The target is a cell wall-associated hydrolase from Candidatus Kinetoplastibacterium, or possibly one domain of it.

Target sequence: MKKNILLTIFVLINIASCCIHEKPTSFKQNFQQIDLRQKIKKINSNNKNKRSILFVMEALKQLNRPYKHGGHSPQTGFDCSGLIVYCAKNSLNISIPRVTKDIIKLGKNINRKKLQPGDLIFFQINSKNQIHVGIYFIDELFIHAPTTGKKVRIDNINNPYWKKHYKTAKRIIY

Starting binder sequence: DEEEDEEDEDEDMVLMMEFLIDEVREMRKSGKPLTMKNFIEQIRKYLEEVIPNDPRLQRIAKKFLKEMEKQYKESQ

Here is the predicted structure of the unmutated complex.
């Protein structure tokens, strides 16, 4: 039995003959890991904010927690701003205002094309005062507690609903 | 001093973030929903199927996997 068909990218495989093993099933992955070390040193030395990384990783740990109006802990669940408050406190020991209308006033305004992990993104859900907040991750993806009956999850800003309601972004972690 | 030791922890943290980014991109490429369960499964698959060329990345991924599994179990 061929162990891991992950060798499929080595289709040449061959066949044949051979033998022994030369099963570089992860050759491409090994190459990526070497590249990662170079990227890590460059990011770290070029002012990549390690605190933003901690913040995003804390948010990723909350995936699947239920939405709860007024919630701000894993045990109770989260509303949108409660997730921000919890992750900022638990990962960085930073106190963030509890309500989204005050959070949106913080930090530096960030152009959508310059979003980085840990930036806060805000959506205007209705014409009144319903502003929603999430935590930017990468590739137009963000982490948030969406609404009653749902769970903390990753969504895409380019999804038509979120794209239509996009309002602004703020960087509050340095 | 302690700042020199902290540089190694900073590298681990950045390496973990780049690892997570790569895994998310692989999940999206394969059409897998970005759920906590699938995230855990993706990391576990990496640990079981990748020949380690970087023991440090394996250690970091194992540590993160344990933490995510704990959180997922508590969310059930």
């Amino acid at each position: 039995m061929k162990k891991n068909i992950l060798l499929t990218i080595f289709v040449l495989i061959n066949i044949a003959s051979c033998c022994i093993h030369e099963k570089p099933t992860s050759f491409k992955q090994n190459f990526q890991q070497i590249d990662l070390r170079q990227k890590i040193k460059k990011i770290n030395s070029n002012n990549k904010n390690k605190r933003s990384i901690l913040f995003v990783m804390e948010a990723l740990k909350q995936l699947n927690r239920p939405y709860k109006h007024g919630g701000h802990s894993p045990q109770t669940g989260f509303d949108c701003s409660g997730l921000i408050v919890y992750c900022a406190k638990n990962s960085l020991n930073i106190s963030i205002p509890r309500v989204t209308k005050d959070i949106i006033k913080l930090g530096k305004n960030i152009n959508r094309k310059k979003l980085q992990p840990g930036d806060l993104i805000f959506f205007q859900i209705n014409s009144k005062n319903q502003i929603h907040v999430g935590i930017y991750f990468i590739d137009e993806l963000f982490i948030h507690a969406p609404t009653t009956g749902k769970k903390v999850r990753i969504d895409n800003i380019n999804n038509p609903y979120w794209k239509k309601h996009y309002k602004t972004a703020k960087r509050i972690i340095y | 001093d302690e700042e020199e030791d902290e540089e190694d922890e900073d590298e681990d943290m950045v390496l973990m973030m780049e690892f997570l980014i790569d895994e998310v991109r692989e999940m999206r490429k394969s059409g897998k929903p970005l759920t906590m369960k699938n995230f855990i499964e993706q990391i576990r698959k990496y640990l079981e199927e990748v020949i380690p060329n970087d023991p440090r990345l394996q250690r970091i991924a194992k540590k993160f996997l344990k933490e995510m599994e704990k959180q997922y179990k508590e969310s059930q």

All structures and outcomes here are computed predictions, and none has been tested by experiment.

Q: Binder M17, in helix 1, rests against target I53, V56 and M57. What does M17F do?

A: Predicted affinity rises, and this design becomes the current lead. The pose shifts, and F17 keeps those partners while adding target P117 and F137. The broad ring probably covers more of this hydrophobic patch than methionine can.

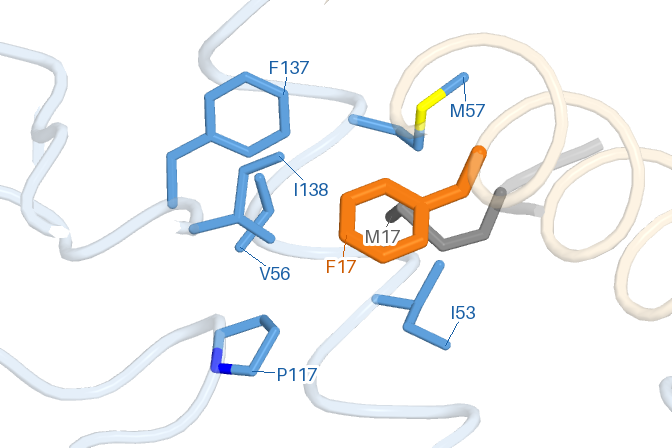
M17F near target I53, V56, M57, P117, F137 and I138, with the old side chain gray, the new one orange and target residues blue. Each close-up shows one of several predicted models, with close polar atoms joined by dashes; a bond that most other predictions lack is treated as absent in the text.

Q: Binder K45, in helix 2, has no lasting contact with the target. How does K45Y fare?

A: It scores level with the current lead and is dropped. The tyrosine finds no steady partner either, which likely explains the tie.

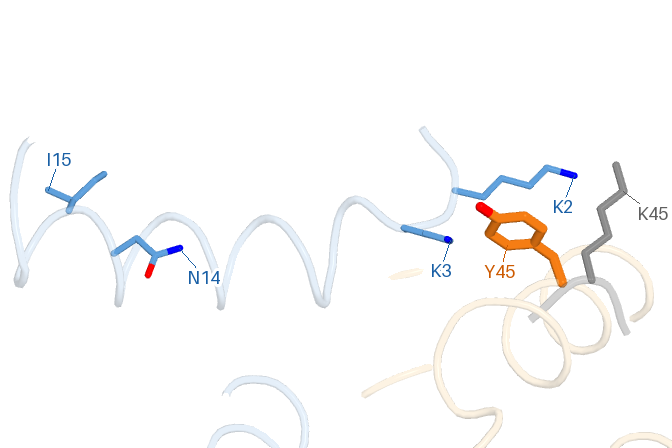
K45Y with target K2, K3, N14 and I15.

Q: Binder M13, in helix 1, lies against target L54 and M57. What follows from M13F?

A: Predicted affinity falls sharply. F13 keeps L54 but loses M57, and as the pose shifts, binder D10, V24 and L57 lose contacts too. A rigid ring seems unable to settle where flexible methionine fits.

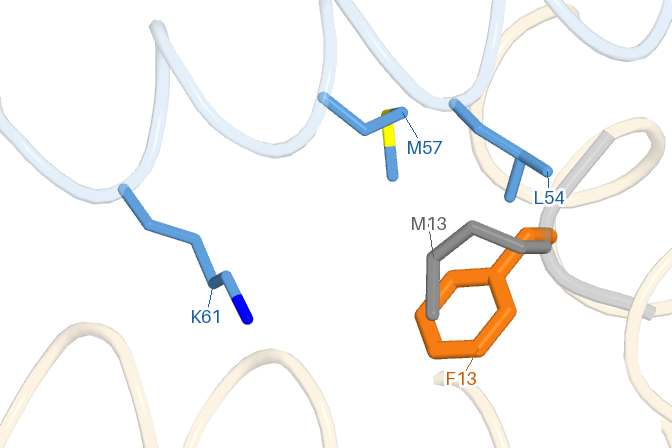
M13F with target L54, M57 and K61.

Q: Binder Y46, in helix 2, only grazes target Q32. What happens with Y46W?

A: The design scores above the current lead and replaces it. W46 has no steady target contact, so its own contacts do not explain the gain. Binder M36, E67 and M68 now meet target K61, while Q71 and S75 each give up an interaction. The effect may be indirect, through the way the binder's helices sit together.

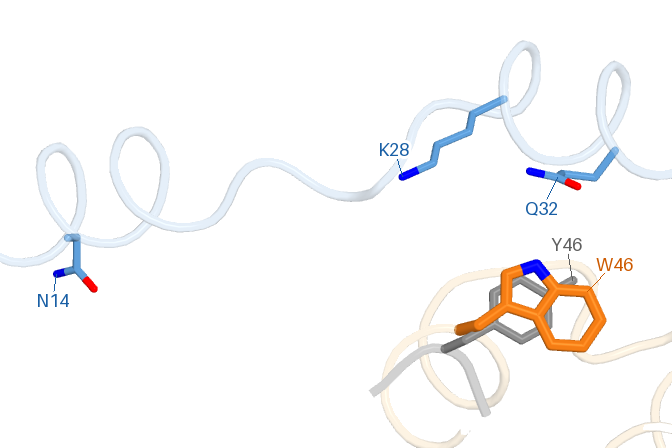
Y46W with target N14, K28 and Q32.

Q: Binder D22, in helix 1, forms a salt bridge with target K39. What comes of D22L?

A: Predicted affinity holds steady, and the swap is not kept. L22 nestles against target L36, K39, I40 and I43, but the pose shifts, parting binder V14 from target I43 and binder L15 from target L36. These losses and the missing salt bridge may cancel the gain.

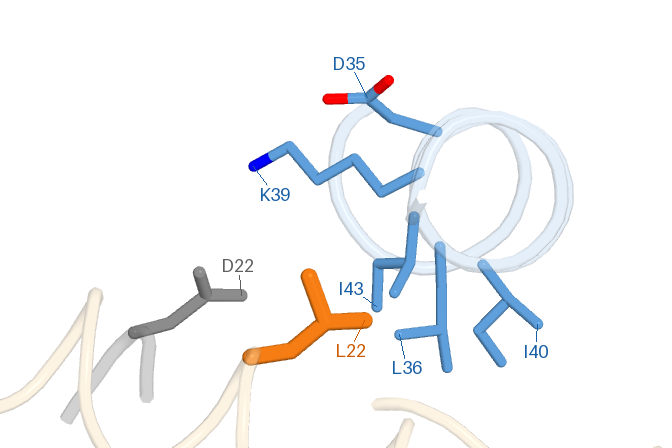
D22L with target D35, L36, K39, I40 and I43.

Q: Binder R25, in helix 1, makes a salt bridge to target D139. How does R25K compare?

A: It scores below the current lead. K25 is still positive but hardly reaches D139, perhaps because lysine is shorter. The lost bridge may contribute, though one comparison cannot show that it is essential.

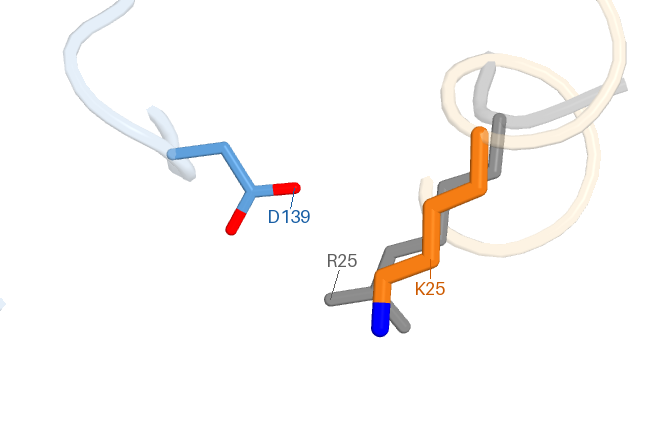
R25K with target D139.

Q: Binder L15, in helix 1, leans on target L36 and K39. What is the effect of L15K?

A: Predicted affinity falls. K15 holds no steady contact, the pose shifts, and the salt bridge from binder D22 to target K39 breaks. A positive charge probably suits neither hydrophobic L36 nor positive K39.

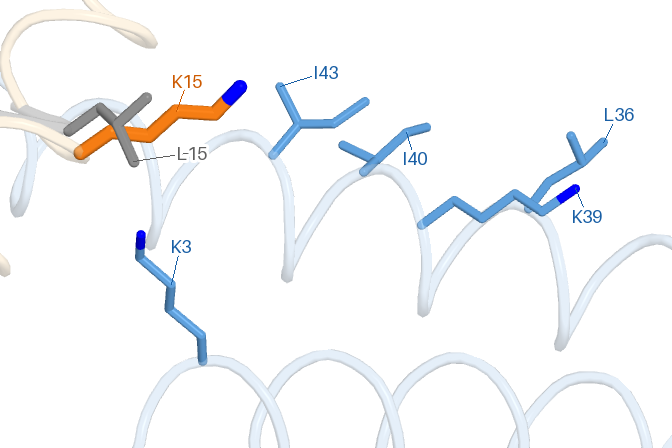
L15K with target K3, L36, K39, I40 and I43.

Q: Binder E18, in helix 1, sits against target K39. Where does E18F leave the design?

A: Predicted affinity rises, making this the current lead, with M17F and Y46W carried along. F18 touches target L36, I40 and I43 as well as K39. The ring likely covers this greasy surface better than glutamate, enough to outweigh binder L15 and F19 losing target L36.

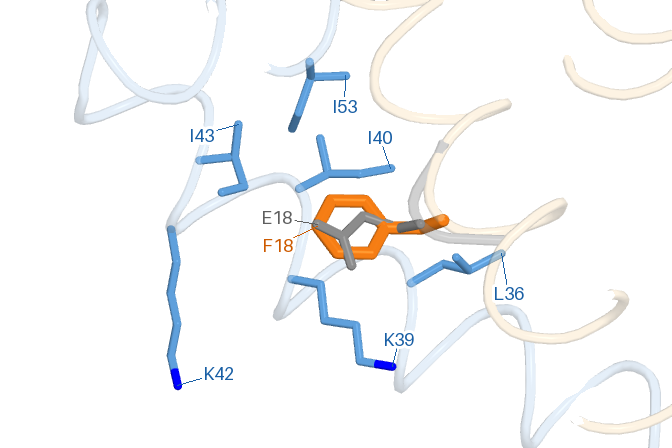
E18F with target L36, K39, I40, K42, I43 and I53.

Q: Binder V14, in helix 1, is tucked among target I40, I43 and I53. What does V14Y bring?

A: The design scores far below the current lead. Y14 keeps those partners and adds target N44 and K50, but the pose shifts and the contacts of binder D10, E11 and M13 are rearranged. Tyrosine is probably too large for this spot, and extra contacts do not make up for a poor fit.

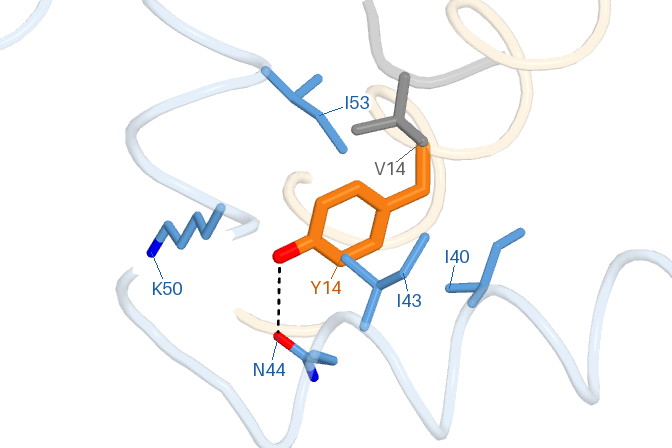
V14Y with target I40, I43, N44, K50 and I53.

Q: Binder M16, in helix 1, just brushes target M57. What happens with M16A?

A: There is a large fall in predicted affinity. A16 brushes M57 too, so the direct contact offers no explanation. Farther off, binder M36 and E67 lose target K61, and binder E11 loses target N44. Methionine may be supporting the binder's own structure.

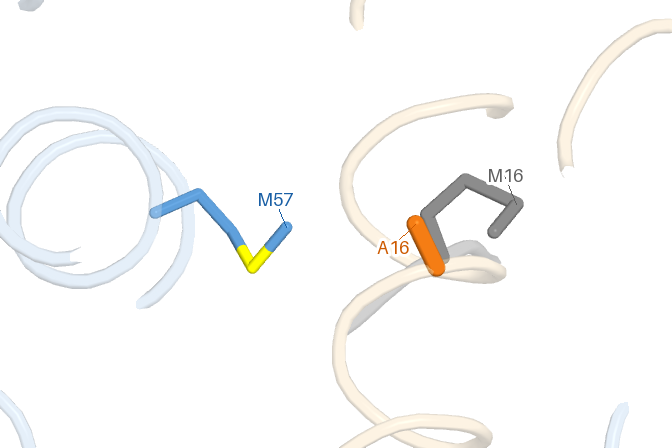
M16A with target M57.

Q: Binder D10, in helix 1, touches target L54. How does D10E score?

A: It ties with the current lead, which stays. E10 keeps L54 and adds a salt bridge to target K50. Such a pair may be worth little if water competes for both charges.

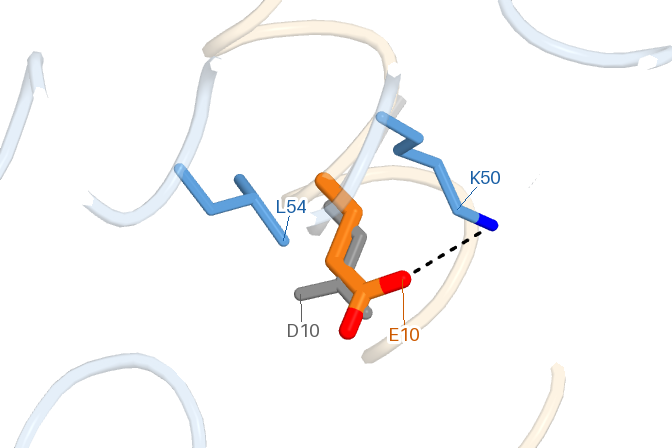
D10E with target K50 and L54.

Q: Binder R56, in helix 3, has no stable target partner. What does R56Y do?

A: Predicted affinity is essentially unchanged, and the swap is set aside. Y56 also fails to engage the target, so the position seems to matter little to the interface.

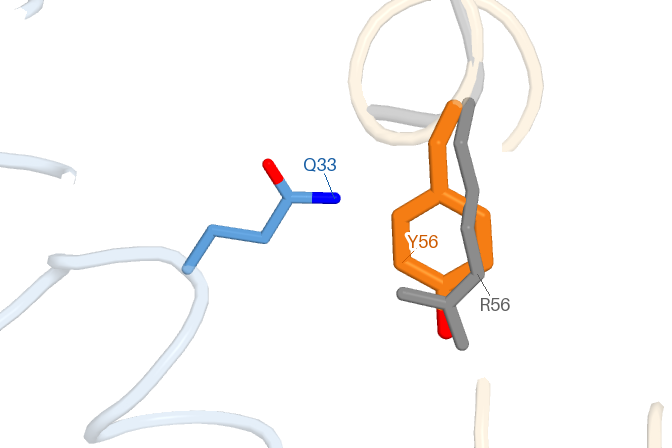
R56Y with target Q33, the old binder laid onto the new pose.

Q: Binder E11, in helix 1, lies against target N44. What results from E11S?

A: The score is about the same, so E11 remains. S11 hydrogen-bonds to N44, and binder D10 picks up a salt bridge with target K50. One polar side chain appears to serve as well as the other.

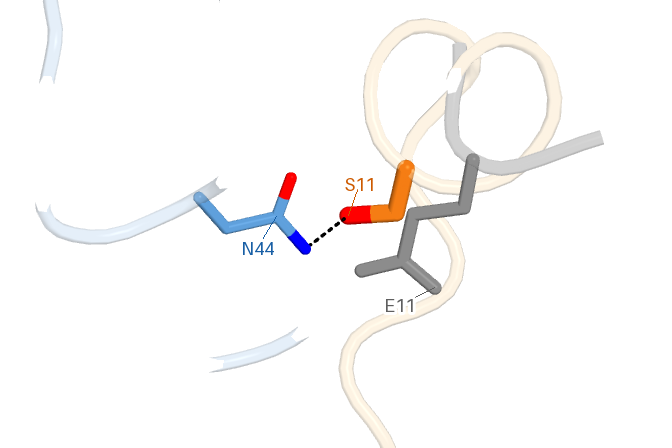
E11S with target N44.

Q: Binder F17, in helix 1, now contacts target I53, M57, P117 and F137. How does F17Y compare?

A: Predicted affinity neither rises nor falls appreciably, and F17 is retained. Y17 has the same partners, suggesting that the ring does the work and the hydroxyl is merely tolerated.

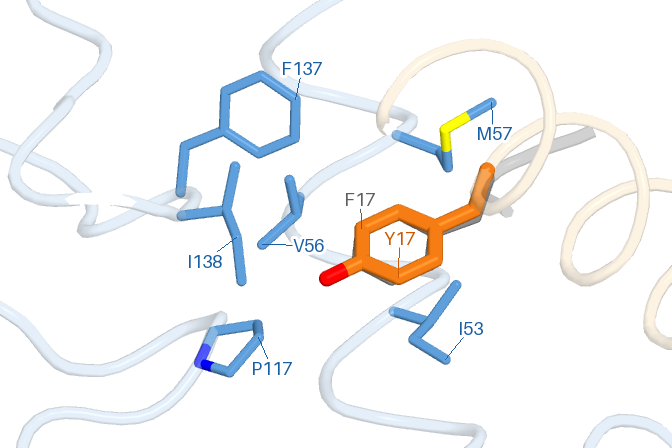
F17Y with target I53, V56, M57, P117, F137 and I138.

Q: Binder E23, in helix 1, makes no persistent target contact. What follows from E23D?

A: It scores on a par with the current lead and is not adopted. D23 forms a salt bridge with target K28 in a shifted pose, where binder V24 gains target I138 and binder F18 loses target K39. These changes may simply balance out.

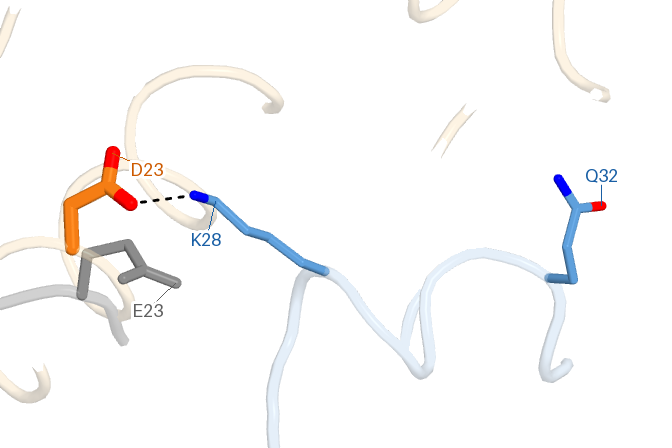
E23D with target K28 and Q32.

Q: Binder R25 still pairs with target D139. What does R25K do now that E18F is present?

A: This time predicted affinity holds level, and R25 stays. K25 again scarcely reaches D139, while binder V24 gains target I138, which may compensate. The bridge's value seems to depend on the rest of the design, or to be too small to show consistently.

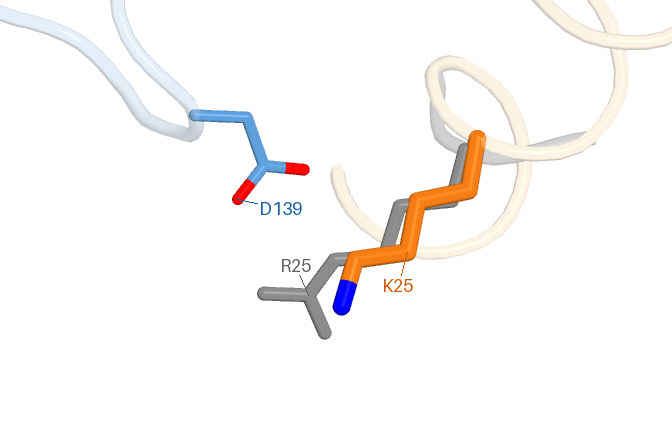
R25K with target D139.

Q: Binder M13, in helix 1, now meets target L54, M57 and K61. How does M13W fare?

A: It scores far below the current lead. W13 keeps L54 and M57, but the pose shifts and both it and binder M68 lose target K61. As with phenylalanine, a bulky ring here probably pushes the binder out of position.

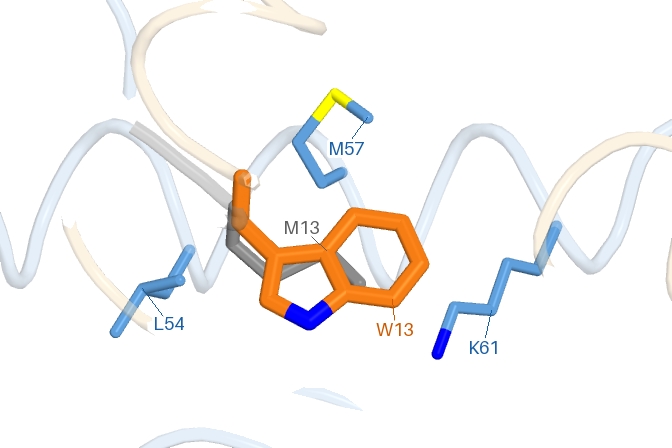
M13W with target L54, M57 and K61.

The best design overall is M17F+Y46W+E18F, which scores far above the start and has a confidently predicted interface.

Final binder sequence: DEEEDEEDEDEDMVLMFFFLIDEVREMRKSGKPLTMKNFIEQIRKWLEEVIPNDPRLQRIAKKFLKEMEKQYKESQ

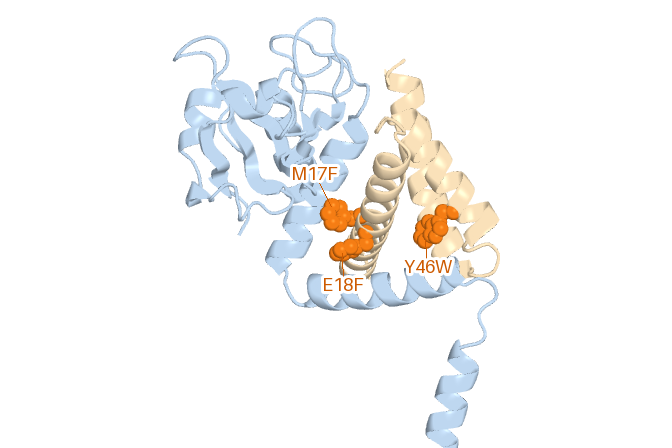
The whole final complex, with the target pale blue, the binder pale orange and side chains that differ from the start as orange spheres.

The predictions favor a binder whose first helix lays well-fitted hydrophobic side chains along the target. Binder position 17 wants an aromatic ring, phenylalanine or tyrosine, spanning target I53, M57, P117 and F137. Position 18 favors phenylalanine against target L36, K39, I40 and I43. Around them, the predictions prefer flexible methionine at 13, compact valine at 14 and leucine at 15. They also favor binder M16 and W46, apparently for indirect reasons.

Binder R25 is the safer choice opposite target D139, though the evidence is mixed. In the model, binder L34, M36 and F39 extend the interface over target L141, I154, K61 and L63, and helix 3 adds polar links to target K61, N64 and R65, but no trial swaps the residues making these contacts.

The predictions argue against large rings at binder positions 13 and 14, lysine at 15 and trimming 16 to alanine. They show no benefit from extra salt bridges to target K28 or K50, or from tyrosine at binder positions 45 and 56.